# Side-chain substitutions in a minibinder against a Crossiella DUF2017 protein

Target, a DUF2017 domain-containing protein from Crossiella: MIRWARAGTRFAGHGQPHRIRWLRARLGELAQLIDWRTAQYSTGYPLGALLGMPLPPELPSEPVLGTLLRAALLDRDDPAEIQLWWEPDFLAELRAGITTTLDTLDESTGLISLPADPASVRGWSSVLLHLRIAYTATWAPELLTTGELPDAPADRQLTYQHAAWLWDAVNTLHAFAVN

Starting minibinder, 67 residues: MSFKAYLKKVMGKSQAKKFAHLLIDYNKKIISGEATLDDFLEAFNDFFIENEGITSDEFLEKFEKAN

Backbone model:
Amino acid sequence: MIRWARAGTRFAGHGQPHRIRWLRARLGELAQLIDWRTAQYSTGYPLGALLGMPLPPELPSEPVLGTLLRAALLDRDDPAEIQLWWEPDFLAELRAGITTTLDTLDESTGLISLPADPASVRGWSSVLLHLRIAYTATWAPELLTTGELPDAPADRQLTYQHAAWLWDAVNTLHAFAVN
Amino acid sequence: MSFKAYLKKVMGKSQAKKFAHLLIDYNKKIISGEATLDDFLEAFNDFFIENEGITSDEFLEKFEKAN
């Protein structure tokens, strides 16, 4: 559980160092996945290069990215609009948010420091919720497909605890920021 | 301002959807060998005449002057 306090214009959080180390590692992996995807924009698509527009070859077949896009773009069903307009902007925004979120985290102390403004709180929360989707797509995809959560199977108890921790981290920050 | 940002600024929602289809479809055709770059440039010009009332060269000149 992260303990929050206001320190001037910033919120100061204190979590367990091993939880913050886990969070940093997972954010780094997600950033690498996004970097891998966005590198494809520049190598195989002559019209994208000609027009100076990032252009993915097709919607991603990689299962974590596919899940992130479906969750983020639920009301969009036109693959061409997703490829040209929505995916590049979504991944760029998420990638920038990951960098900002990593900069808030000190794994050696378990300390967290972020600006207290509502946009910074929403940005930090959005990154953790997208990470939760990516993490569950990898290790516990059943958590994404039902409105009713099952009891954790014996071999997935730690995975469910990590997913719950990400959700609790977001909720405790929002509860603190409102009050 | 990038060309993508300029398109978002000046195109309506319907035109933006049509442009996405134009670009994605021709990109696939060029990669597969079913179309040439010249085929795309002709369709690109036709798109702007039909949807913006000016040639693609005129549209690109407006973009360059806006930057």
């Amino acid at each position: 559980m992260i303990r929050w306090a206001r320190a001037g214009t910033r919120f100061a959080g204190h979590g367990q160092p091993h939880r913050i180390r886990w969070l940093r590692a997972r954010l780094g992996e997600l950033a690498q996945l996004i970097d891998w995807r966005t590198a494809q924009y520049s190598t195989g698509y002559p019209l994208g290069a000609l027009l100076g527009m990032p252009l993915p070859p097709e919607l991603p077949s990689e299962p974590v990215l596919g899940t992130l896009l479906r969750a983020a773009l639920l009301d969009r069903d036109d693959p061409a609009e997703i490829q040209l307009w929505w995916e590049p902007d979504f991944l760029a925004e998420l990638r920038a948010g990951i960098t900002t979120t990593l900069d808030t985290l000190d794994e050696s102390t378990g300390l967290i420091s972020l600006p207290a403004d509502p946009a910074s709180v929403r940005g930090w929360s959005s990154v953790l919720l997208h990470l939760r989707i990516a993490y569950t797509a990898t290790w516990a995809p059943e958590l994404l497909t039902t409105g009713e959560l099952p009891d954790a199977p014996a071999d997935r108890q730690l995975t469910y605890q990590h997913a719950a921790w990400l959700w609790d981290a977001v909720n405790t920050l929002h509860a603190f920021a409102v009050n | 301002m990038s060309f993508k940002a300029y398109l978002k600024k000046v195109m309506g929602k319907s035109q933006a959807k049509k442009f996405a289809h134009l670009l994605i479809d021709y990109n696939k055709k060029i990669i597969s060998g079913e179309a040439t770059l010249d085929d795309f440039l002709e369709a690109f010009n036709d798109f702007f005449i039909e949807n913006e009332g000016i040639t693609s060269d005129e549209f690109l000149e407006k973009f360059e002057k806006a930057n």

The target site comprised two largely helical stretches, Pro46 to Leu51 and Ala80 to Asp89, with loop residues including Tyr45, Met53, Leu55 and Asp78. The binder met it through three helices, chiefly the second. All structures here were predicted, and the binding outcomes were computed from them rather than measured.

Every substitution was made in the binder and judged against the current lead, initially the starting design.

## Trial 1: Lys17→Ile and Phe44→Arg

Lys17, in helix 2, lay against target Glu81, and Phe44, in helix 3, against target Leu51. The pair was computed to be unfavorable. Ile17 met target Pro79 and Ile82 instead, Arg44 only grazed Leu51, and helix 1 contacts rearranged. Placing a charge beside leucine may have hurt, but neither substitution was tested alone.

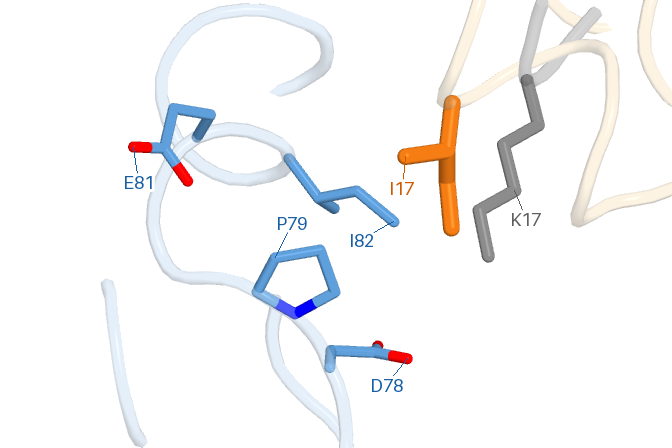
Lys17→Ile near target Asp78, Glu81 and Ile82, with the old side chain gray, the new one orange and target residues blue. Here and below, any dashes link polar atoms that lie close in one sampled model; the description keeps to bonds found in a majority of the models.

## Trial 2: Lys4→Met and Ile24→Tyr

Lys4, in helix 1, touched target Met53 and Trp85, hydrogen-bonded to the Leu84 backbone and formed a salt bridge with Asp89. Ile24, in helix 2, contacted target Ala80 and Gln83. The predicted effect was negative. Met4 touched target Met53 and Trp86 but could make neither polar interaction, while Tyr24 lay against target Pro79, Glu81 and Ile82. Binder Leu7 and Ala16 also lost contacts, suggesting a wider disturbance.

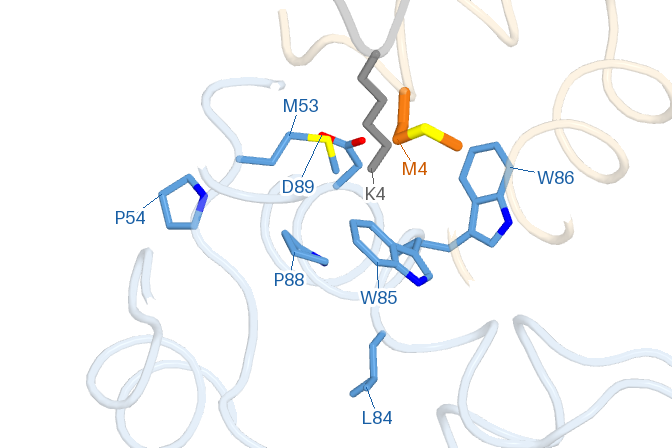
Lys4→Met near target Met53, Leu84, Trp85, Trp86 and Asp89.

## Trial 3: Ile24→Thr

Ile24, which rested on target Ala80 and Gln83, was now replaced alone. Threonine was predicted to weaken binding. It kept only the Ala80 contact, probably because the smaller, more polar side chain filled the space less well.

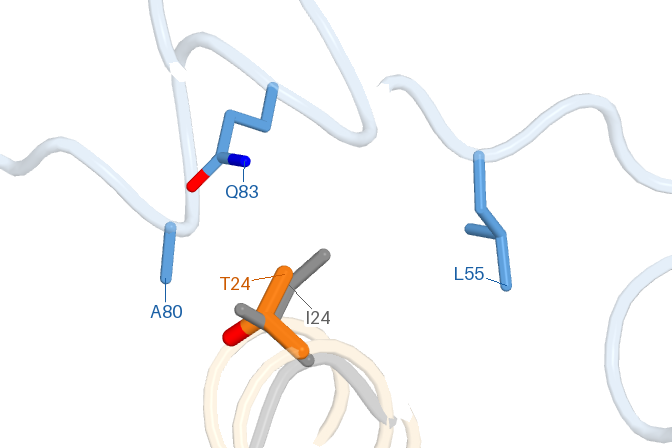
Ile24→Thr beside target Leu55, Ala80 and Gln83.

## Trial 4: Ile24→Leu

This substitution put an isomer of isoleucine at the same contact with target Ala80 and Gln83. It was predicted to be deleterious. Leu24 retained both partners, so the contacts did not explain the result. Alongside threonine, it suggested that both size and exact shape mattered.

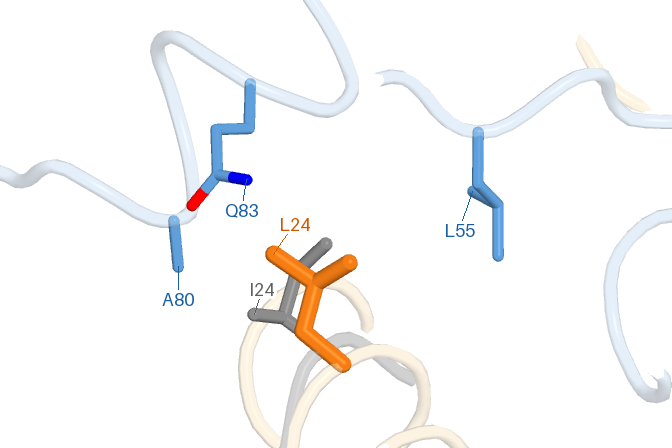
Ile24→Leu beside target Leu55, Ala80 and Gln83.

## Trial 5: Lys8→Tyr and Ala20→Phe

Lys8, in helix 1, touched target Trp85 and paired with Asp89. Ala20, in helix 2, sat against target Ala80, Glu81 and Leu84. Together the substitutions were computed to be unfavorable, and the binder could not be placed reliably. A phenyl ring might have crowded the space around a methyl group, although this trial could not separate the two changes.

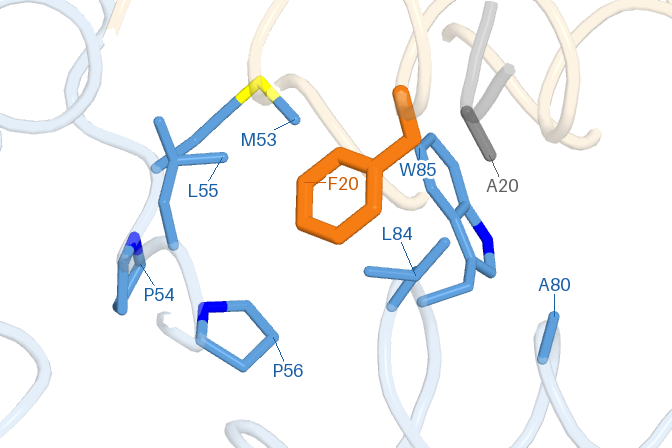
Ala20→Phe among target Met53, Leu55, Ala80, Leu84 and Trp85.

## Trial 6: Phe3→Ser

Phe3, in helix 1, covered target Leu51 and Met53. Serine had a negative predicted effect. Its hydrogen bond to the Leu51 backbone apparently did not repay the lost hydrophobic contact.

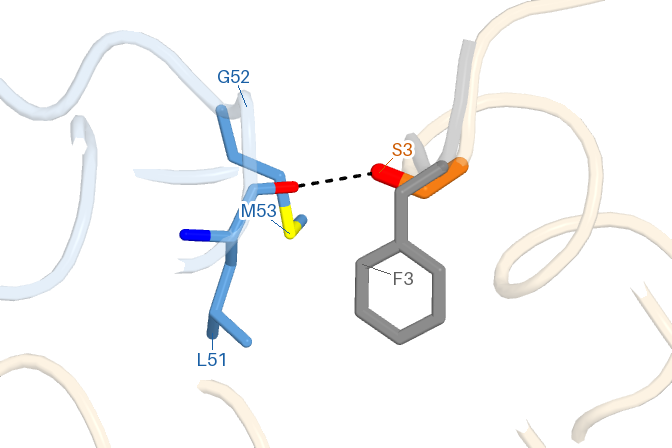
Phe3→Ser near target Leu51, Gly52 and Met53.

## Trial 7: Ile31→Val and Phe40→Tyr

Ile31, in helix 2, contacted target Tyr45, and Phe40, in helix 3, contacted target Leu47. The pair was predicted to weaken binding greatly, and no dependable binding arrangement emerged. Either shortening one side chain or adding a hydroxyl to the other could have disrupted this nonpolar patch.

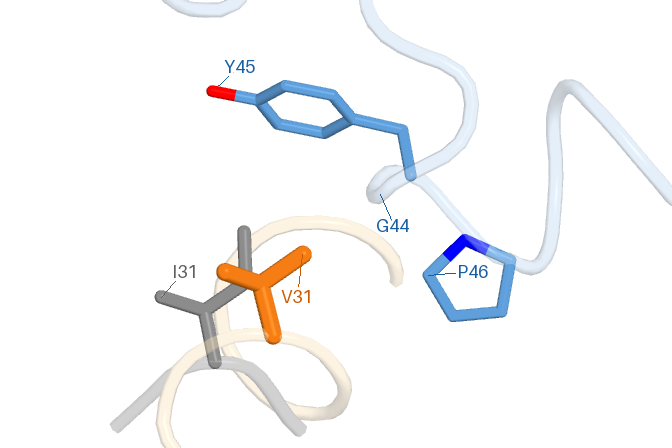
Ile31→Val near target Gly44, Tyr45 and Pro46.

## Trial 8: Lys4→Arg and Ala20→Ile

Lys4 linked target Met53, Leu84, Trp85 and Asp89, while Ala20 lay against target Ala80, Glu81 and Leu84. The combination was computed to be strongly unfavorable, leaving the binder's placement uncertain. As in trial 5, enlarging residue 20 might have caused crowding, but arginine's bulkier tip could also have contributed.

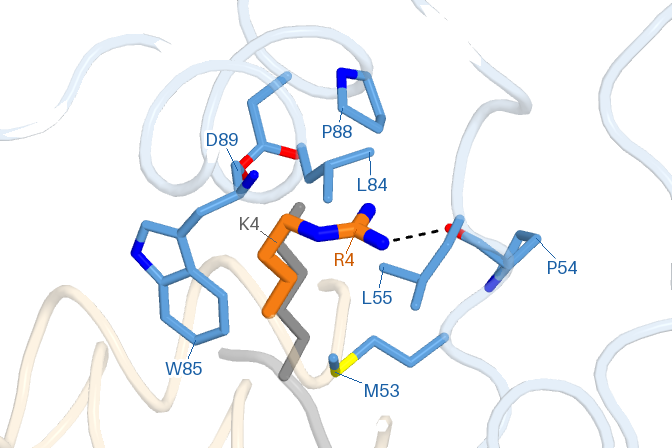
Lys4→Arg near target Met53, Leu84, Trp85 and Asp89.

## Trial 9: Ile24→Leu and Lys62→Arg

Ile24 touched target Ala80 and Gln83, whereas Lys62, in helix 4, had no lasting target contact. The predicted effect was negative. Leu24 kept both partners, Arg62 found none, and binder Leu23 gained target Met53. Given trial 4, leucine was the likelier cause.

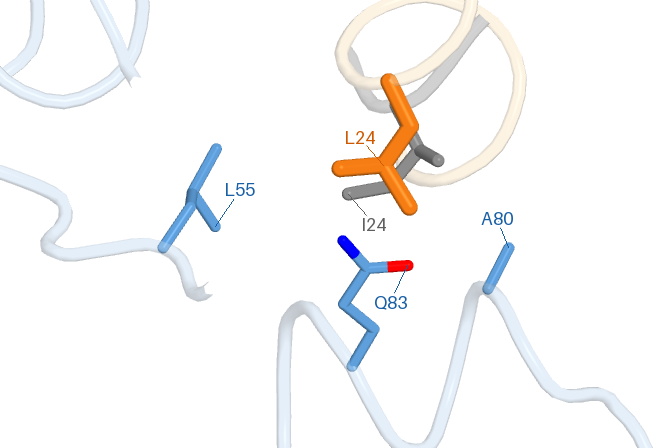
Ile24→Leu with target Leu55, Ala80 and Gln83.

## Trial 10: Ile30→Ala

Ile30, in helix 2, leaned on target Leu47. Alanine was predicted to be severely deleterious, and the complex could not be modelled with confidence. The larger hydrophobic side chain probably secured this end of the interface, and may also have supported the binder's fold.

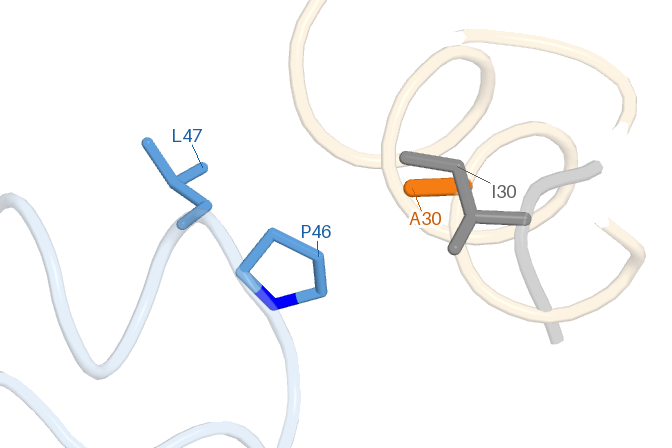
Ile30→Ala near target Pro46 and Leu47.

## Trial 11: Ala16→Lys

Ala16, in helix 2, touched target Trp85 and hydrogen-bonded to it through the binder backbone. Lysine was predicted to strengthen binding, and this variant became the current lead. Both interactions remained, so the contacts offered no clear explanation. Lysine's long chain may have covered more of the indole ring.

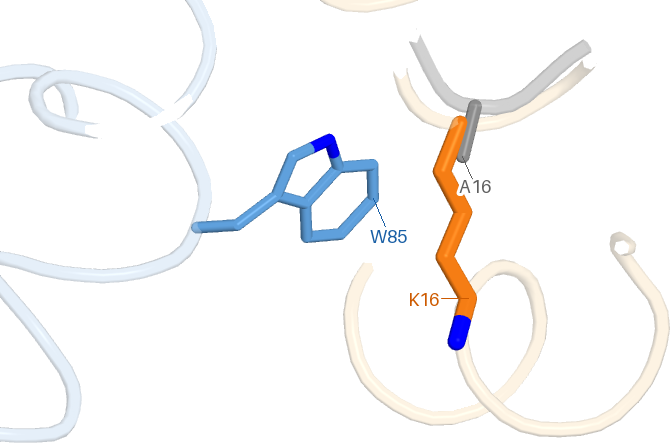
Ala16→Lys beside target Trp85.

## Trial 12: Leu37→Ile

Leu37, in helix 3, only brushed target Leu47 and Leu50. The substitution was predicted to be neutral and was not retained. Ile37 skimmed Leu50, and binder Phe40 gained target Leu51. Such a peripheral position probably contributed little.

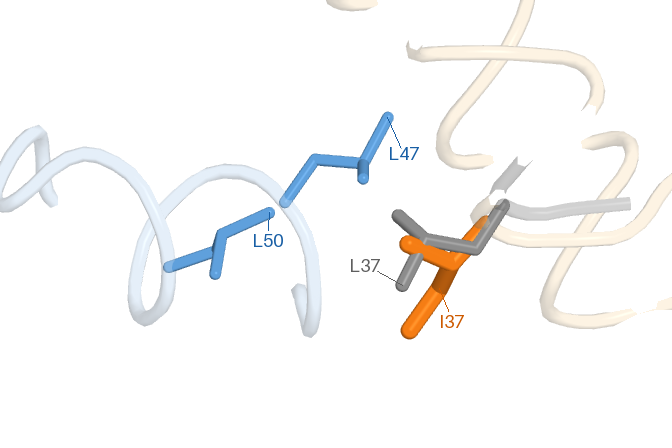
Leu37→Ile near target Leu47 and Leu50.

## Trial 13: Asn27→Ser and Leu37→Glu

Asn27, in helix 2, contacted target Tyr45 and Leu47 and hydrogen-bonded to the Leu47 backbone. Leu37 lay at the fringe of target Leu47 and Leu50. The predicted effect was negligible, so the current lead stood. Ser27 kept only Tyr45, and Glu37 made no persistent contact. Binder Phe40 gained target Leu51, while Lys4 lost its salt bridge and Ile24 a contact with target Leu55. The hydrogen bond from residue 27 appeared dispensable.

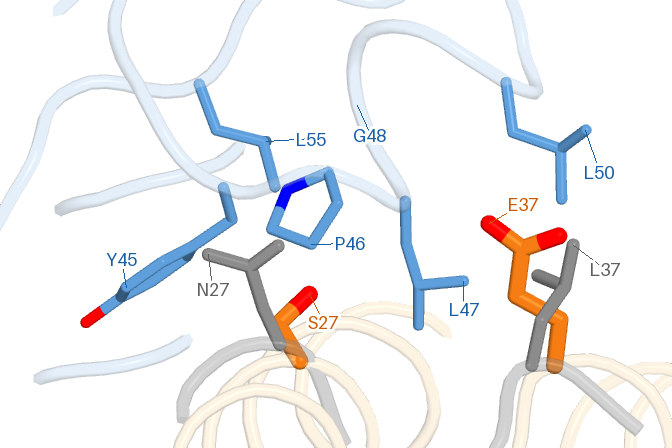
Asn27→Ser and Leu37→Glu near target Tyr45, Leu47 and Leu50.

## Trial 14: Asn27→Ala and Asn51→Glu

Asn27 met target Tyr45 and Leu47, while binder Asn51, in helix 3, had no regular partner on the target. The pair was computed to be neutral and was not carried forward. Ala27 kept both contacts without the hydrogen bond, and Glu51 remained unengaged. A new salt bridge between binder Lys28 and target Glu58 may have offset any loss.

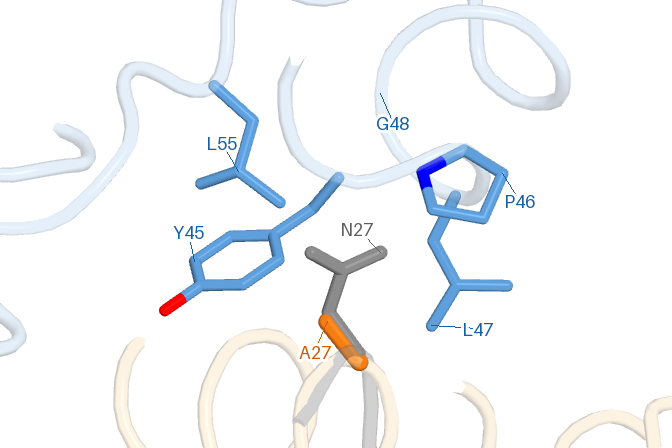
Asn27→Ala near target Tyr45, Leu47 and Leu55.

## Trial 15: Lys8→Tyr and Leu37→Ile

Lys8 lay on target Trp85 and formed a salt bridge with Asp89, while Leu37 grazed target Leu47 and Leu50. The pair was predicted to be beneficial, and both substitutions joined Lys16 in the current lead. Tyr8 gave up the salt bridge but contacted both Trp85 and Trp86, and Ile37 stayed peripheral. Binder Phe3 lost target Leu51, and Leu7 lost target Met53.

Because Leu37→Ile alone had been neutral, aromatic contact from Tyr8 probably supplied the gain. This also pointed toward Phe20 as the problem in trial 5, although that design lacked Lys16 and Ile37.

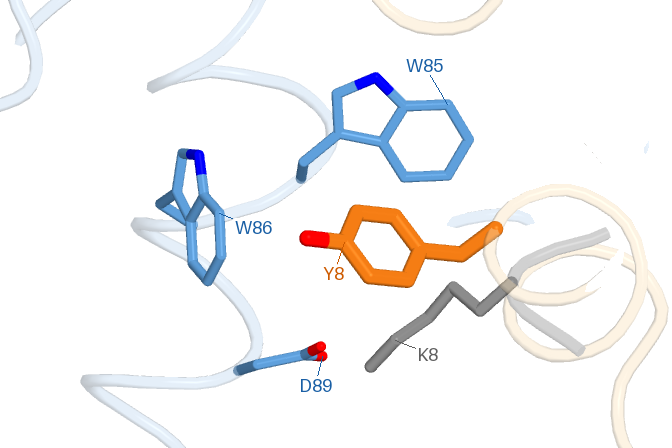
Lys8→Tyr beside target Trp85, Trp86 and Asp89.

## Trial 16: Gly12→Asn and Ile24→Leu

Gly12, in the loop after helix 1, had no consistent target contact. Ile24 now touched target Leu55, Ala80 and Gln83. The predicted effect was strongly negative, and the current lead was kept. Leu24 held all three partners and Asn12 gained none, leaving the loss unexplained by contacts. Leucine had already been unfavorable here, and removing glycine may also have strained the loop.

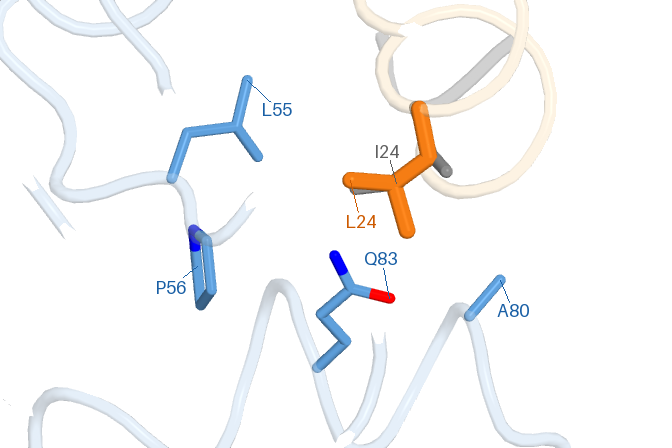
Ile24→Leu near target Leu55, Pro56, Ala80 and Gln83.

## The final design and what the target wants

The best design carried Lys8→Tyr, Ala16→Lys and Leu37→Ile. Its interface was modelled confidently, and it was predicted to bind much more strongly than the starting design.

Final sequence: MSFKAYLYKVMGKSQKKKFAHLLIDYNKKIISGEATIDDFLEAFNDFFIENEGITSDEFLEKFEKAN

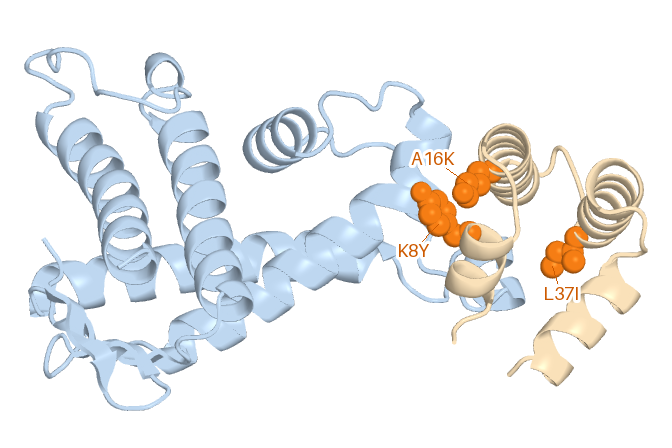
The final complex, with the target pale blue, the binder pale orange and the substituted side chains as orange spheres.

The predictions favored generous cover of the target's tryptophans, with Tyr8 against Trp85 and Trp86 and Lys16 against Trp85. They also favored a large hydrophobic residue at binder position 3 over target Met53, and isoleucines at 24, against target Leu55, Ala80 and Gln83, and at 30, against target Pro46 and Leu47.

Paired substitutions gave weaker support for keeping binder Ala20 small, Lys4 near target Asp89, Lys17 by target Glu81, and Ile31, Phe40 and Phe44 on the patch around target Tyr45, Leu47 and Leu51. Binder Phe19, His21 and Leu23 also carried the interface but were never varied. Positions 27 and 37 appeared tolerant.

The changes to avoid, by these predictions, were shrinking the hydrophobic residues at 3 and 30, replacing Ile24 even with leucine, and probably adding bulk at 20. Overall, closely fitted nonpolar and aromatic contact seemed to matter more than any single hydrogen bond or salt bridge.